# An antibody Fv against a Paenibacillus endonuclease

The starting design is an antibody Fv that sits with both chains against the group I intron-associated PD-(D/E)XK endonuclease of Paenibacillus. All structures and binding outcomes described here are computed, not measured.

Target sequence: MIKRYTHQAAEPIVSALLLEQGFVVARASSLESGYHLTANKNNVNARLLIKHLQFDECYKNSLLPYQVYKIKAFPNGKHDSITLQHVDFIIGYNLLDNSFACVPVDVYHNQGIACFHSKEGLRHEYFNSWDELHTFTSSDILPIVK

Starting design: VH: EVQLVESGGGLVQPGGSLRLSCAASEFTSRSRYMSWVRQAPGKGLEWVSVIHSRGKTYYADSVKGRFTISRDNSKNTLYLQMNSLRAEDTGVYYCARFPTAPNQYWGQGTLVTVSS VL: DIQMTQSPSSLSASVGDRVTITCQASQDIYIYLNWYQQKPGKAPKLLIFDAKSLQTGVPSRFSASGSGTDFTFTISSLQPEDIATYYCHQDVSKKQTFGQGTRLEIK

Predicted structure:
Amino acid sequence: MIKRYTHQAAEPIVSALLLEQGFVVARASSLESGYHLTANKNNVNARLLIKHLQFDECYKNSLLPYQVYKIKAFPNGKHDSITLQHVDFIIGYNLLDNSFACVPVDVYHNQGIACFHSKEGLRHEYFNSWDELHTFTSSDILPIVK
Amino acid sequence: EVQLVESGGGLVQPGGSLRLSCAASEFTSRSRYMSWVRQAPGKGLEWVSVIHSRGKTYYADSVKGRFTISRDNSKNTLYLQMNSLRAEDTGVYYCARFPTAPNQYWGQGTLVTVSS
Amino acid sequence: DIQMTQSPSSLSASVGDRVTITCQASQDIYIYLNWYQQKPGKAPKLLIFDAKSLQTGVPSRFSASGSGTDFTFTISSLQPEDIATYYCHQDVSKKQTFGQGTRLEIK
């Protein structure tokens, strides 16, 4: 219940952001497709799974110079490689602070969790940036997705 | 999966230059960060440089201004241009794909010796 | 820059012993700490990523834990093939760093 509410509320927001970025956006007809949206630009169609971008509770009140966020790929924490084969990107959206992460699916491995930093580090590149989606081409398709 | 093979190492005098190459069997835009790591004889691993698939570069302070990392995604090749070489630059140079552990790959290394 | 300090720098142990290596970061790196094994003349091999996750194909006798600044790597029952130098490594920043290494030998 709560997980469907989270992605449902974020979906129209993400759609609007992607339209602003110049993508043609379409909604998947059902959850059996394995994704929520597609974003199309220059005849390249990316399949997007919308997830909650969570604050990391271990670092919520930390004195770190940056906020740590995380995305769980699945509600129960289980890794499901079959489900990720239908997705090109996972979009994490935080409804509390309107931050997002646009994450290539190949970032998710054995744990089904990816973590992001608000300011710096190797994991900052996906935070509040559509760059990975703008550079996505048909040659970027991973074997586990297609 | 991905195989990385370094080349271009050798013996060079202090102040000289070398260009290292790292050929990959597959080198997609999803190889977001490619790195050089070196190891002096009998010493530990030292990170040297990293380049993002879109061209942003970062360097260890010990090599900044002397080394230039670059990549050619169409040729699946990573480069390290090393100028103003010093004796302390001697070591085995590895290329690697670092940012996510499960798809991390290392080459076998190429030896650079800086000696008069 | 984030400095990584390993302890001990070298260690001798008998087959079957429990071996523990520690790594301390100079600042909070959350869980972004990896452990590598390097045998003489070979490239490093990833054993553990993100503080505690075993890489595919790594024996279950290897384990690790920690977050923040203090990290521990453990071999529960040392085997002869575990002779190597072990490194911790942070990849939270683009300026990555390794610990100085721990050389492990069999008595």
């Amino acid at each position: 219940m709560i997980k469907r509410y989270t992605h449902q509320a974020a979906e129209p927001i993400v759609s609007a952001l992607l339209l602003e970025q110049g993508f043609v956006v379409a909604r998947a007809s059902s959850l059996e497709s394995g994704y929520h949206l597609t974003a199309n630009k220059n005849n390249v169609n990316a399949r997007l799974l919308i997830k909650h971008l969570q604050f990391d509770e271990c670092y919520k009140n930390s004195l770190l110079p940056y906020q740590v966020y995380k995305i769980k790929a699945f509600p129960n924490g289980k890794h499901d490689s079959i489900t990720l084969q239908h997705v090109d990107f996972i979009i994490g959206y935080n409804l509390l602070d309107n931050s997002f992460a646009c994450v290539p699916v190949d970032v998710y491995h054995n744990q089904g969790i990816a973590c992001f930093h608000s300011k710096e580090g190797l994991r900052h590149e996906y935070f509040n940036s559509w760059d990975e989606l703008h550079t996505f081409t048909s040659s970027d398709i991973l074997p586990i997705v297609k | 999966e991905v195989q990385l093979v370094e080349s271009g190492g050798g013996l060079v005098q202090p102040g000289g230059s070398l260009r290292l190459s790292c050929a990959a069997s597959e080198f997609t835009s999803r190889s977001r960060y490619m790195s050089w790591v070196r190891q002096a004889p009998g010493k530990g691993l030292e990170w040297v440089s990293v380049i993002h698939s879109r061209g942003k570069t970062y360097y260890a302070d010990s090599v900044k201004g002397r080394f230039t990392i670059s990549r050619d995604n169409s040729k699946n090749t990573l480069y390290l241009q090393m100028n103003s070489l010093r004796a302390e630059d001697t070591g085995v140079y590895y290329c690697a794909r670092f940012p996510t552990a499960p798809n991390q790959y290392w080459g076998q290394g190429t030896l650079v010796t800086v000696s008069s | 820059d984030i400095q990584m300090t390993q302890s001990p720098s070298s260690l001798s142990a008998s087959v079957g012993d429990r071996v523990t290596i520690t790594c301390q970061a100079s600042q909070d790196i959350y869980i972004y700490l990896n452990w590598y094994q390097q045998k003489p003349g070979k490239a490093p091999k990833l054993l553990i990523f993100d503080a505690k996750s075993l890489q595919t194909g790594v024996p279950s006798r290897f384990s690790a834990s920690g977050s923040g600044t203090d990290f521990t790597f453990t071999i529960s029952s040392l085997q002869p093939e575990d002779i190597a130098t072990y490194y911790c490594h942070q990849d939270v920043s683009k300026k990555q760093t390794f610990g100085q290494g721990t050389r492990l030998e069999i008595k």

Residues are numbered sequentially along each chain. The heavy chain faces an acidic surface, where heavy R32 and R54 form salt bridges with target E132. The light chain stretches from target Y59 to the loop carrying target R123, which pairs with light D50 and D91. Each variant is made from and compared with the reference, the best design so far.

## The acidic surface and the light-chain loops

Heavy Y33D with light Y30W ranks lower than the starting design. The original tyrosines hydrogen-bond to target E125 and D56, respectively, and the variant cannot be placed reliably. Aspartate may be repelled by target E125, although tryptophan could share the blame.

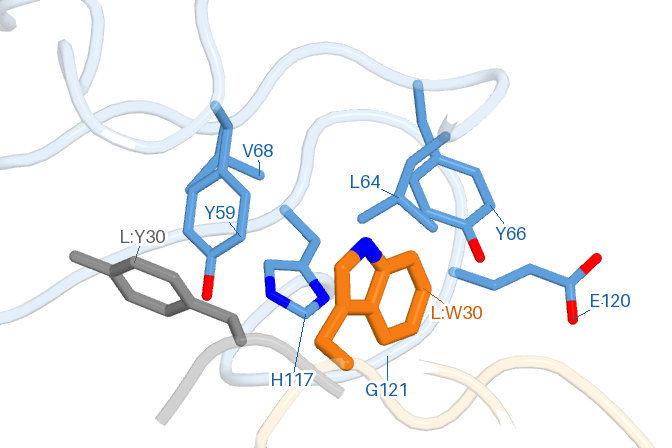
Light Y30W near target Y59, V68 and H117, with the old side chain gray, the new one orange and target residues blue. In every panel, a dashed line is a polar contact in that particular model; a bond that most other predictions lack is treated as absent in the text.

Predicted binding is weaker for heavy R30D with light D50Y, and the binding mode is uncertain. Heavy R30 normally lies against target D106 and L142, so charge reversal may bring two acids together. The light substitution also removes a salt bridge to target R123.

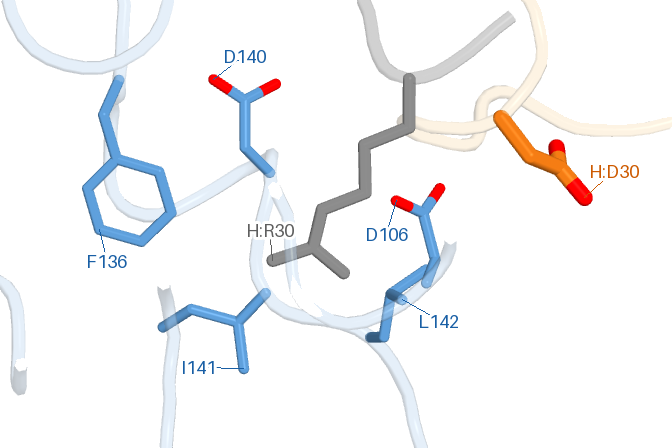
Heavy R30D, overlaid on the reference pose, near target D106, D140 and L142.

Heavy P99Y with light Y30V is predicted to be harmless, ranking about level with the reference, which is retained. The new tyrosine rests against target L122 and R123, whereas proline only grazes the latter. Valine keeps the packing with target Y59 and V68 but loses the hydrogen bond to D56, so gains and losses may cancel.

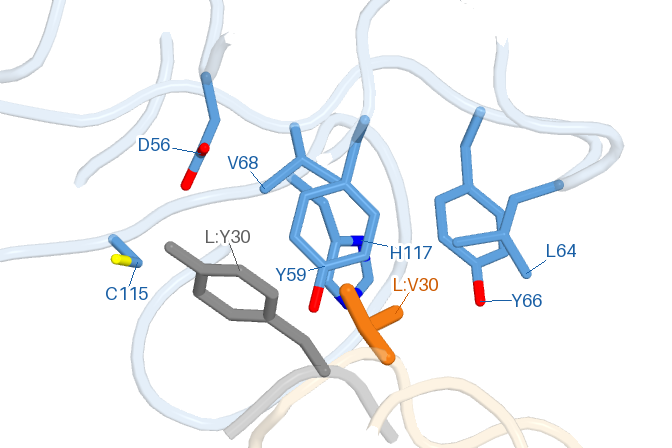
Light Y30V among target D56, Y59, Y66 and V68.

## Around target R123 and E125

Light Y30T/D91L/S93Q ranks lower. No dependable complex emerges, but leucine cannot reproduce the salt bridge from light D91 to target R123, and threonine offers target Y59 less surface than tyrosine does. Light S93 has little contact to lose.

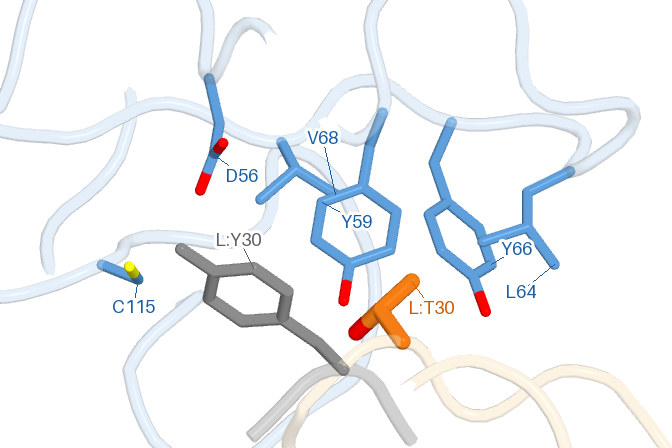
Light Y30T beside target D56, Y59 and V68.

Heavy H52K with light D91W is predicted to be harmful. It replaces a histidine that hydrogen-bonds to target E125 and an aspartate paired with target R123. Lysine could in principle suit the glutamate, but the new contacts are unresolved.

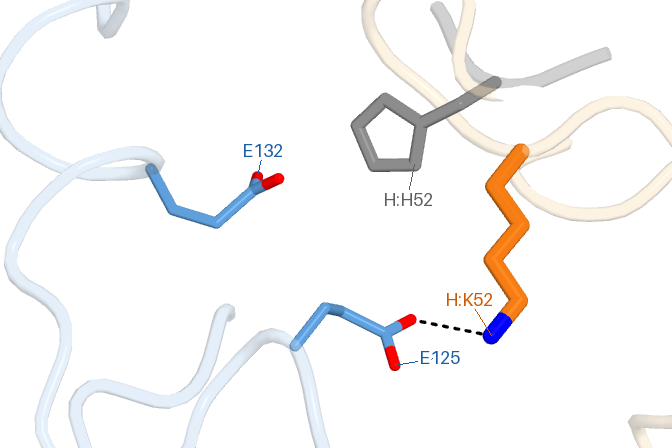
Heavy H52K beside target E125 and E132.

Heavy R30E/P99A weakens predicted binding and leaves the orientation in doubt. Heavy P99 only brushes the target, whereas heavy R30 hydrogen-bonds to the backbone of target D140. Exchanging that donor for an acid is the likelier cost, although losing proline may also loosen CDR-H3.

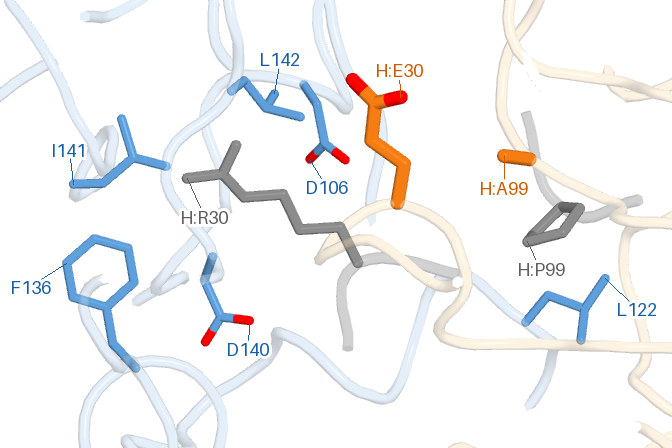
Heavy R30E/P99A, overlaid on the reference pose, with target D106, L122 and D140.

Light Y32R/S93R ranks below the reference and has no well-defined placement. The ring of light Y32 ordinarily lies against target C115, H117 and R123. Added positive charge may be unwelcome so near a target arginine.

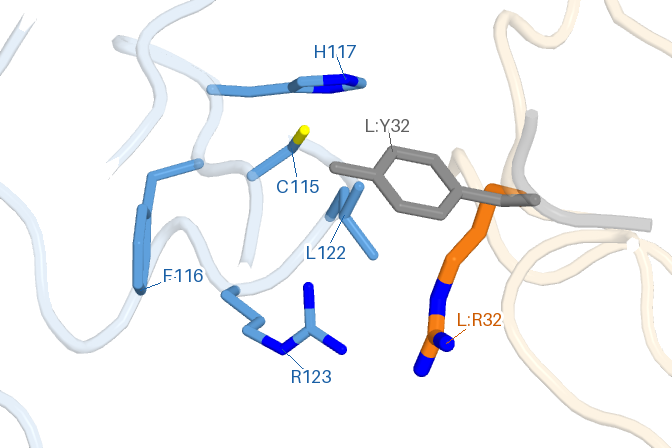
Light Y32R near target C115, H117 and R123.

For heavy R30Y with light Y32P/S93G, predicted binding is weaker. Both the arginine beside target D106 and the ring beside target H117 are removed, and proline and glycine may reshape the light loops. The model is too uncertain to separate these effects.

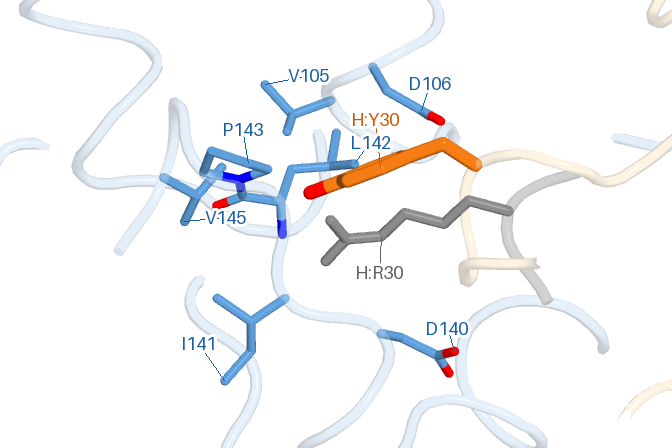
Heavy R30Y, overlaid on the reference pose, near target D106, D140 and L142.

Heavy H52D/P99L with light D91L ranks lower, without a trustworthy structure. Charge offers a plausible explanation: an acid replaces the histidine bonded to target E125, and target R123 loses an acidic partner. The starting design remains the reference.

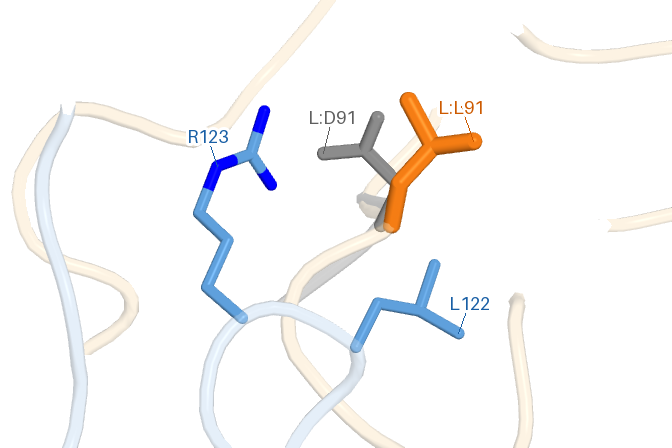
Light D91L, overlaid on the reference pose, beside target L122 and R123.

## The target surface from C115 to L122

Heavy T100S with light K94Y ranks higher and becomes the reference. Like lysine, tyrosine hydrogen-bonds to the backbone of target G121 and contacts L122, but it also packs against the glycine, whose exposed backbone may suit a flat ring. Serine makes no persistent contact where threonine skims target V107 and H109. Neither substitution is tested alone.

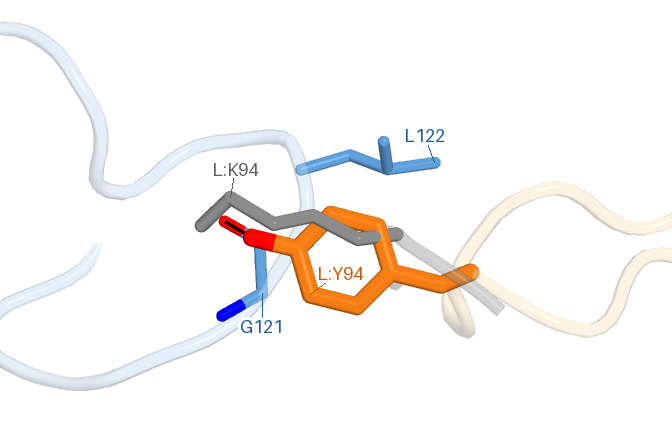
Light K94Y beside target G121 and L122.

Light Y30N/V92F is predicted to be helpful, and both substitutions are carried forward. Where valine makes only glancing contact in the reference, phenylalanine covers target H117, E120 and G121 and forms a main-chain hydrogen bond with L122. Asparagine bonds to target Y59, replacing tyrosine's bond to D56. The Fv shifts, breaking the salt bridge between light D50 and target R123, a loss the added packing may outweigh.

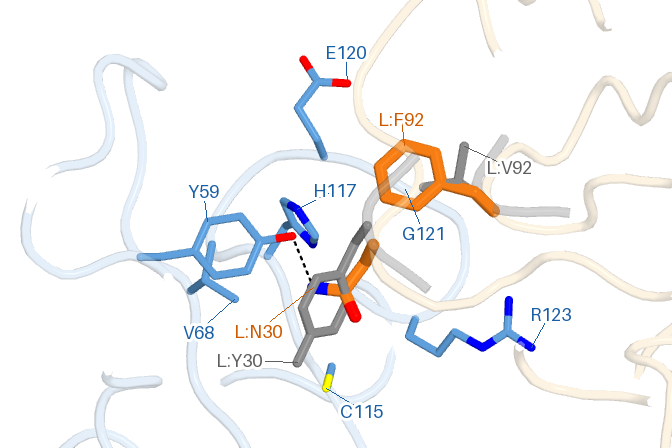
Light Y30N/V92F near target Y59, H117 and E120, with the old binder overlaid on the new pose.

Heavy Q104D with light Y32F ranks lower than this reference. Removing the hydroxyl costs a hydrogen bond to the backbone of target C115, although the ring now also reaches target V68 and H117. The Fv moves, and light D28 loses its hold on target Y59. Heavy position 104 makes no lasting contact in either form, so the contacts leave its role unexplained.

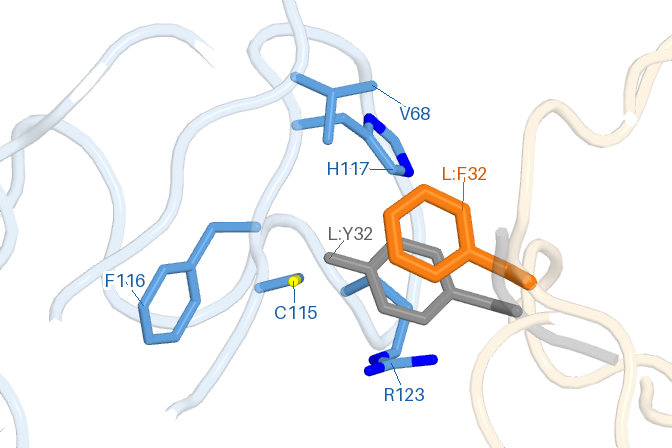
Light Y32F near target V68, C115 and H117, with the old binder overlaid on the new pose.

## Target E132 and the strands facing CDR-L1

Predicted binding is far weaker for heavy R32K with light N30D, and no clear arrangement is found. Heavy R32 bridges target D106 and E132, which lysine may span less well despite its matching charge. Light N30 bonds to target Y59 and lies against C115 and H117, where a charged aspartate may be costly to bury.

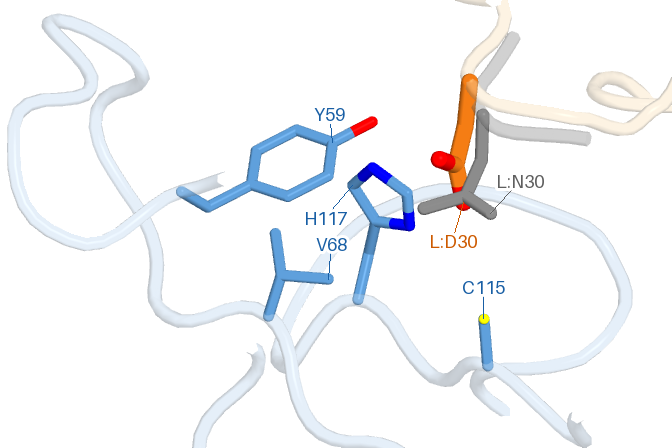
Light N30D, overlaid on the reference pose, near target Y59, C115 and H117.

Heavy R54N with light D91Y/F92A ranks far lower and cannot be positioned with confidence. It gives up salt bridges to target E132 and R123, along with the ring covering target H117, E120 and G121. These losses may compound one another.

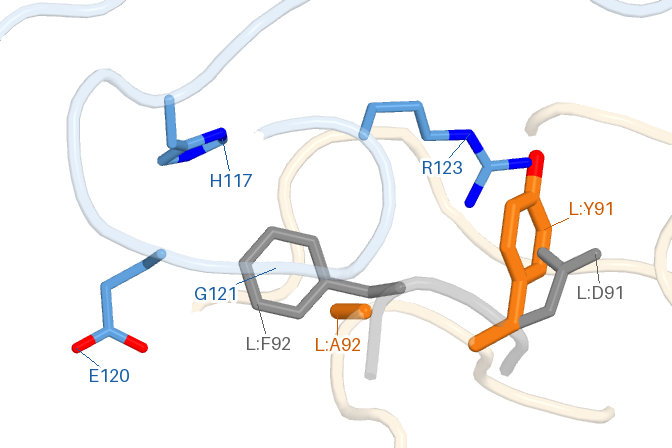
Light D91Y/F92A, overlaid on the reference pose, near target H117, E120 and R123.

Light Y32D/S53E is predicted to be harmful. Aspartate hydrogen-bonds to target H117 but forfeits tyrosine's packing with C115 and R123. Glutamate, replacing a serine at the interface's edge, comes close to target D56 and probably repels it. The Fv shifts, and heavy R32 and R54 each lose a salt bridge.

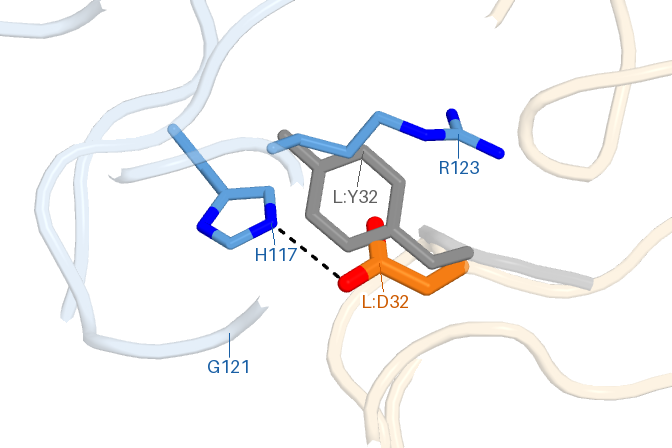
Light Y32D near target H117 and R123, with the old binder overlaid on the new pose.

Heavy R54G with light N30F/Y32F strengthens predicted binding and becomes the reference. Both light substitutions trade hydrogen bonds for broader packing: light F30 meets target Y59, Q67, V68 and H117, and light F32 meets target V68, C115, F116, H117 and R123. Glycine gives up the salt bridge to target E132, but in the shifted complex heavy R97 pairs with target D106. Because light Y32F also appears in a lower-ranking variant, its value probably depends on the accompanying substitutions.

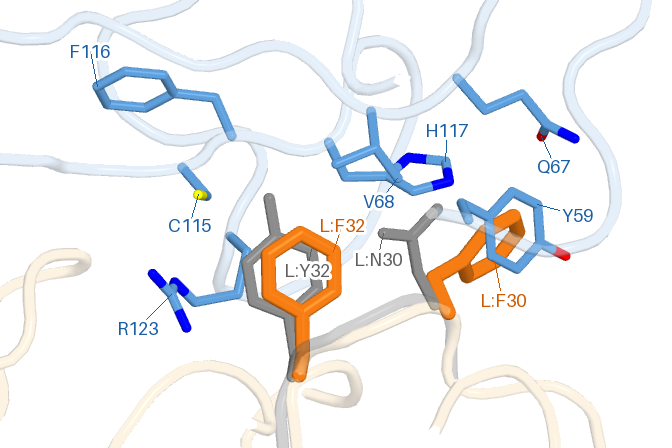
Light N30F/Y32F near target Y59, V68, F116 and H117, with the old binder overlaid on the new pose.

## The interface as a whole

The best design carries heavy R54G/T100S and light Y30F/Y32F/V92F/K94Y. It ranks far higher than the starting design, and its interface is predicted with confidence.

Final design: VH: EVQLVESGGGLVQPGGSLRLSCAASEFTSRSRYMSWVRQAPGKGLEWVSVIHSGGKTYYADSVKGRFTISRDNSKNTLYLQMNSLRAEDTGVYYCARFPSAPNQYWGQGTLVTVSS VL: DIQMTQSPSSLSASVGDRVTITCQASQDIFIFLNWYQQKPGKAPKLLIFDAKSLQTGVPSRFSASGSGTDFTFTISSLQPEDIATYYCHQDFSYKQTFGQGTRLEIK

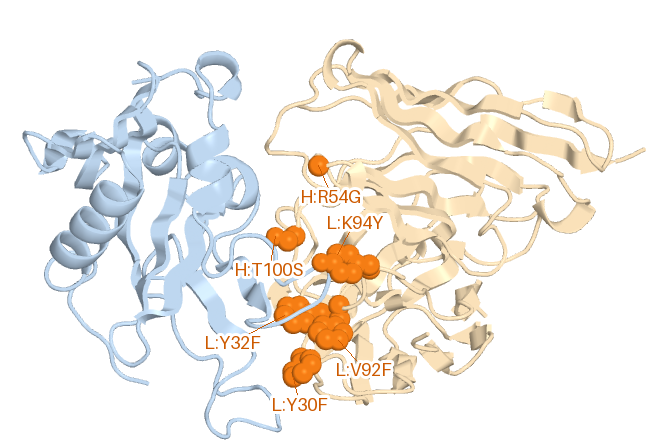
The final complex, with the target pale blue, the binder pale orange and side chains that differ from the start as orange spheres.

The predictions favor an aromatic light-chain surface. Phenylalanines at light 30 and 32 together cover the target strands around V68 and H117, while light F92 and Y94 combine packing with hydrogen bonds to the backbone of target L122 and G121.

They also favor complementary charges: acids at light 50 and 91 for target R123, and arginines at heavy 30, 32 and 97 for the surface bearing target D106, E125, E132 and D140. Heavy Y33 adds a ring against target L122 and E125, whereas heavy R54 is dispensable in the final context.

The predictions disfavor replacing heavy R30, heavy R32 or light D91, putting a charge or proline at light 32, and adding acids near the target's own. Since every variant combines substitutions, these preferences are inferred from combinations and are not established for any single residue.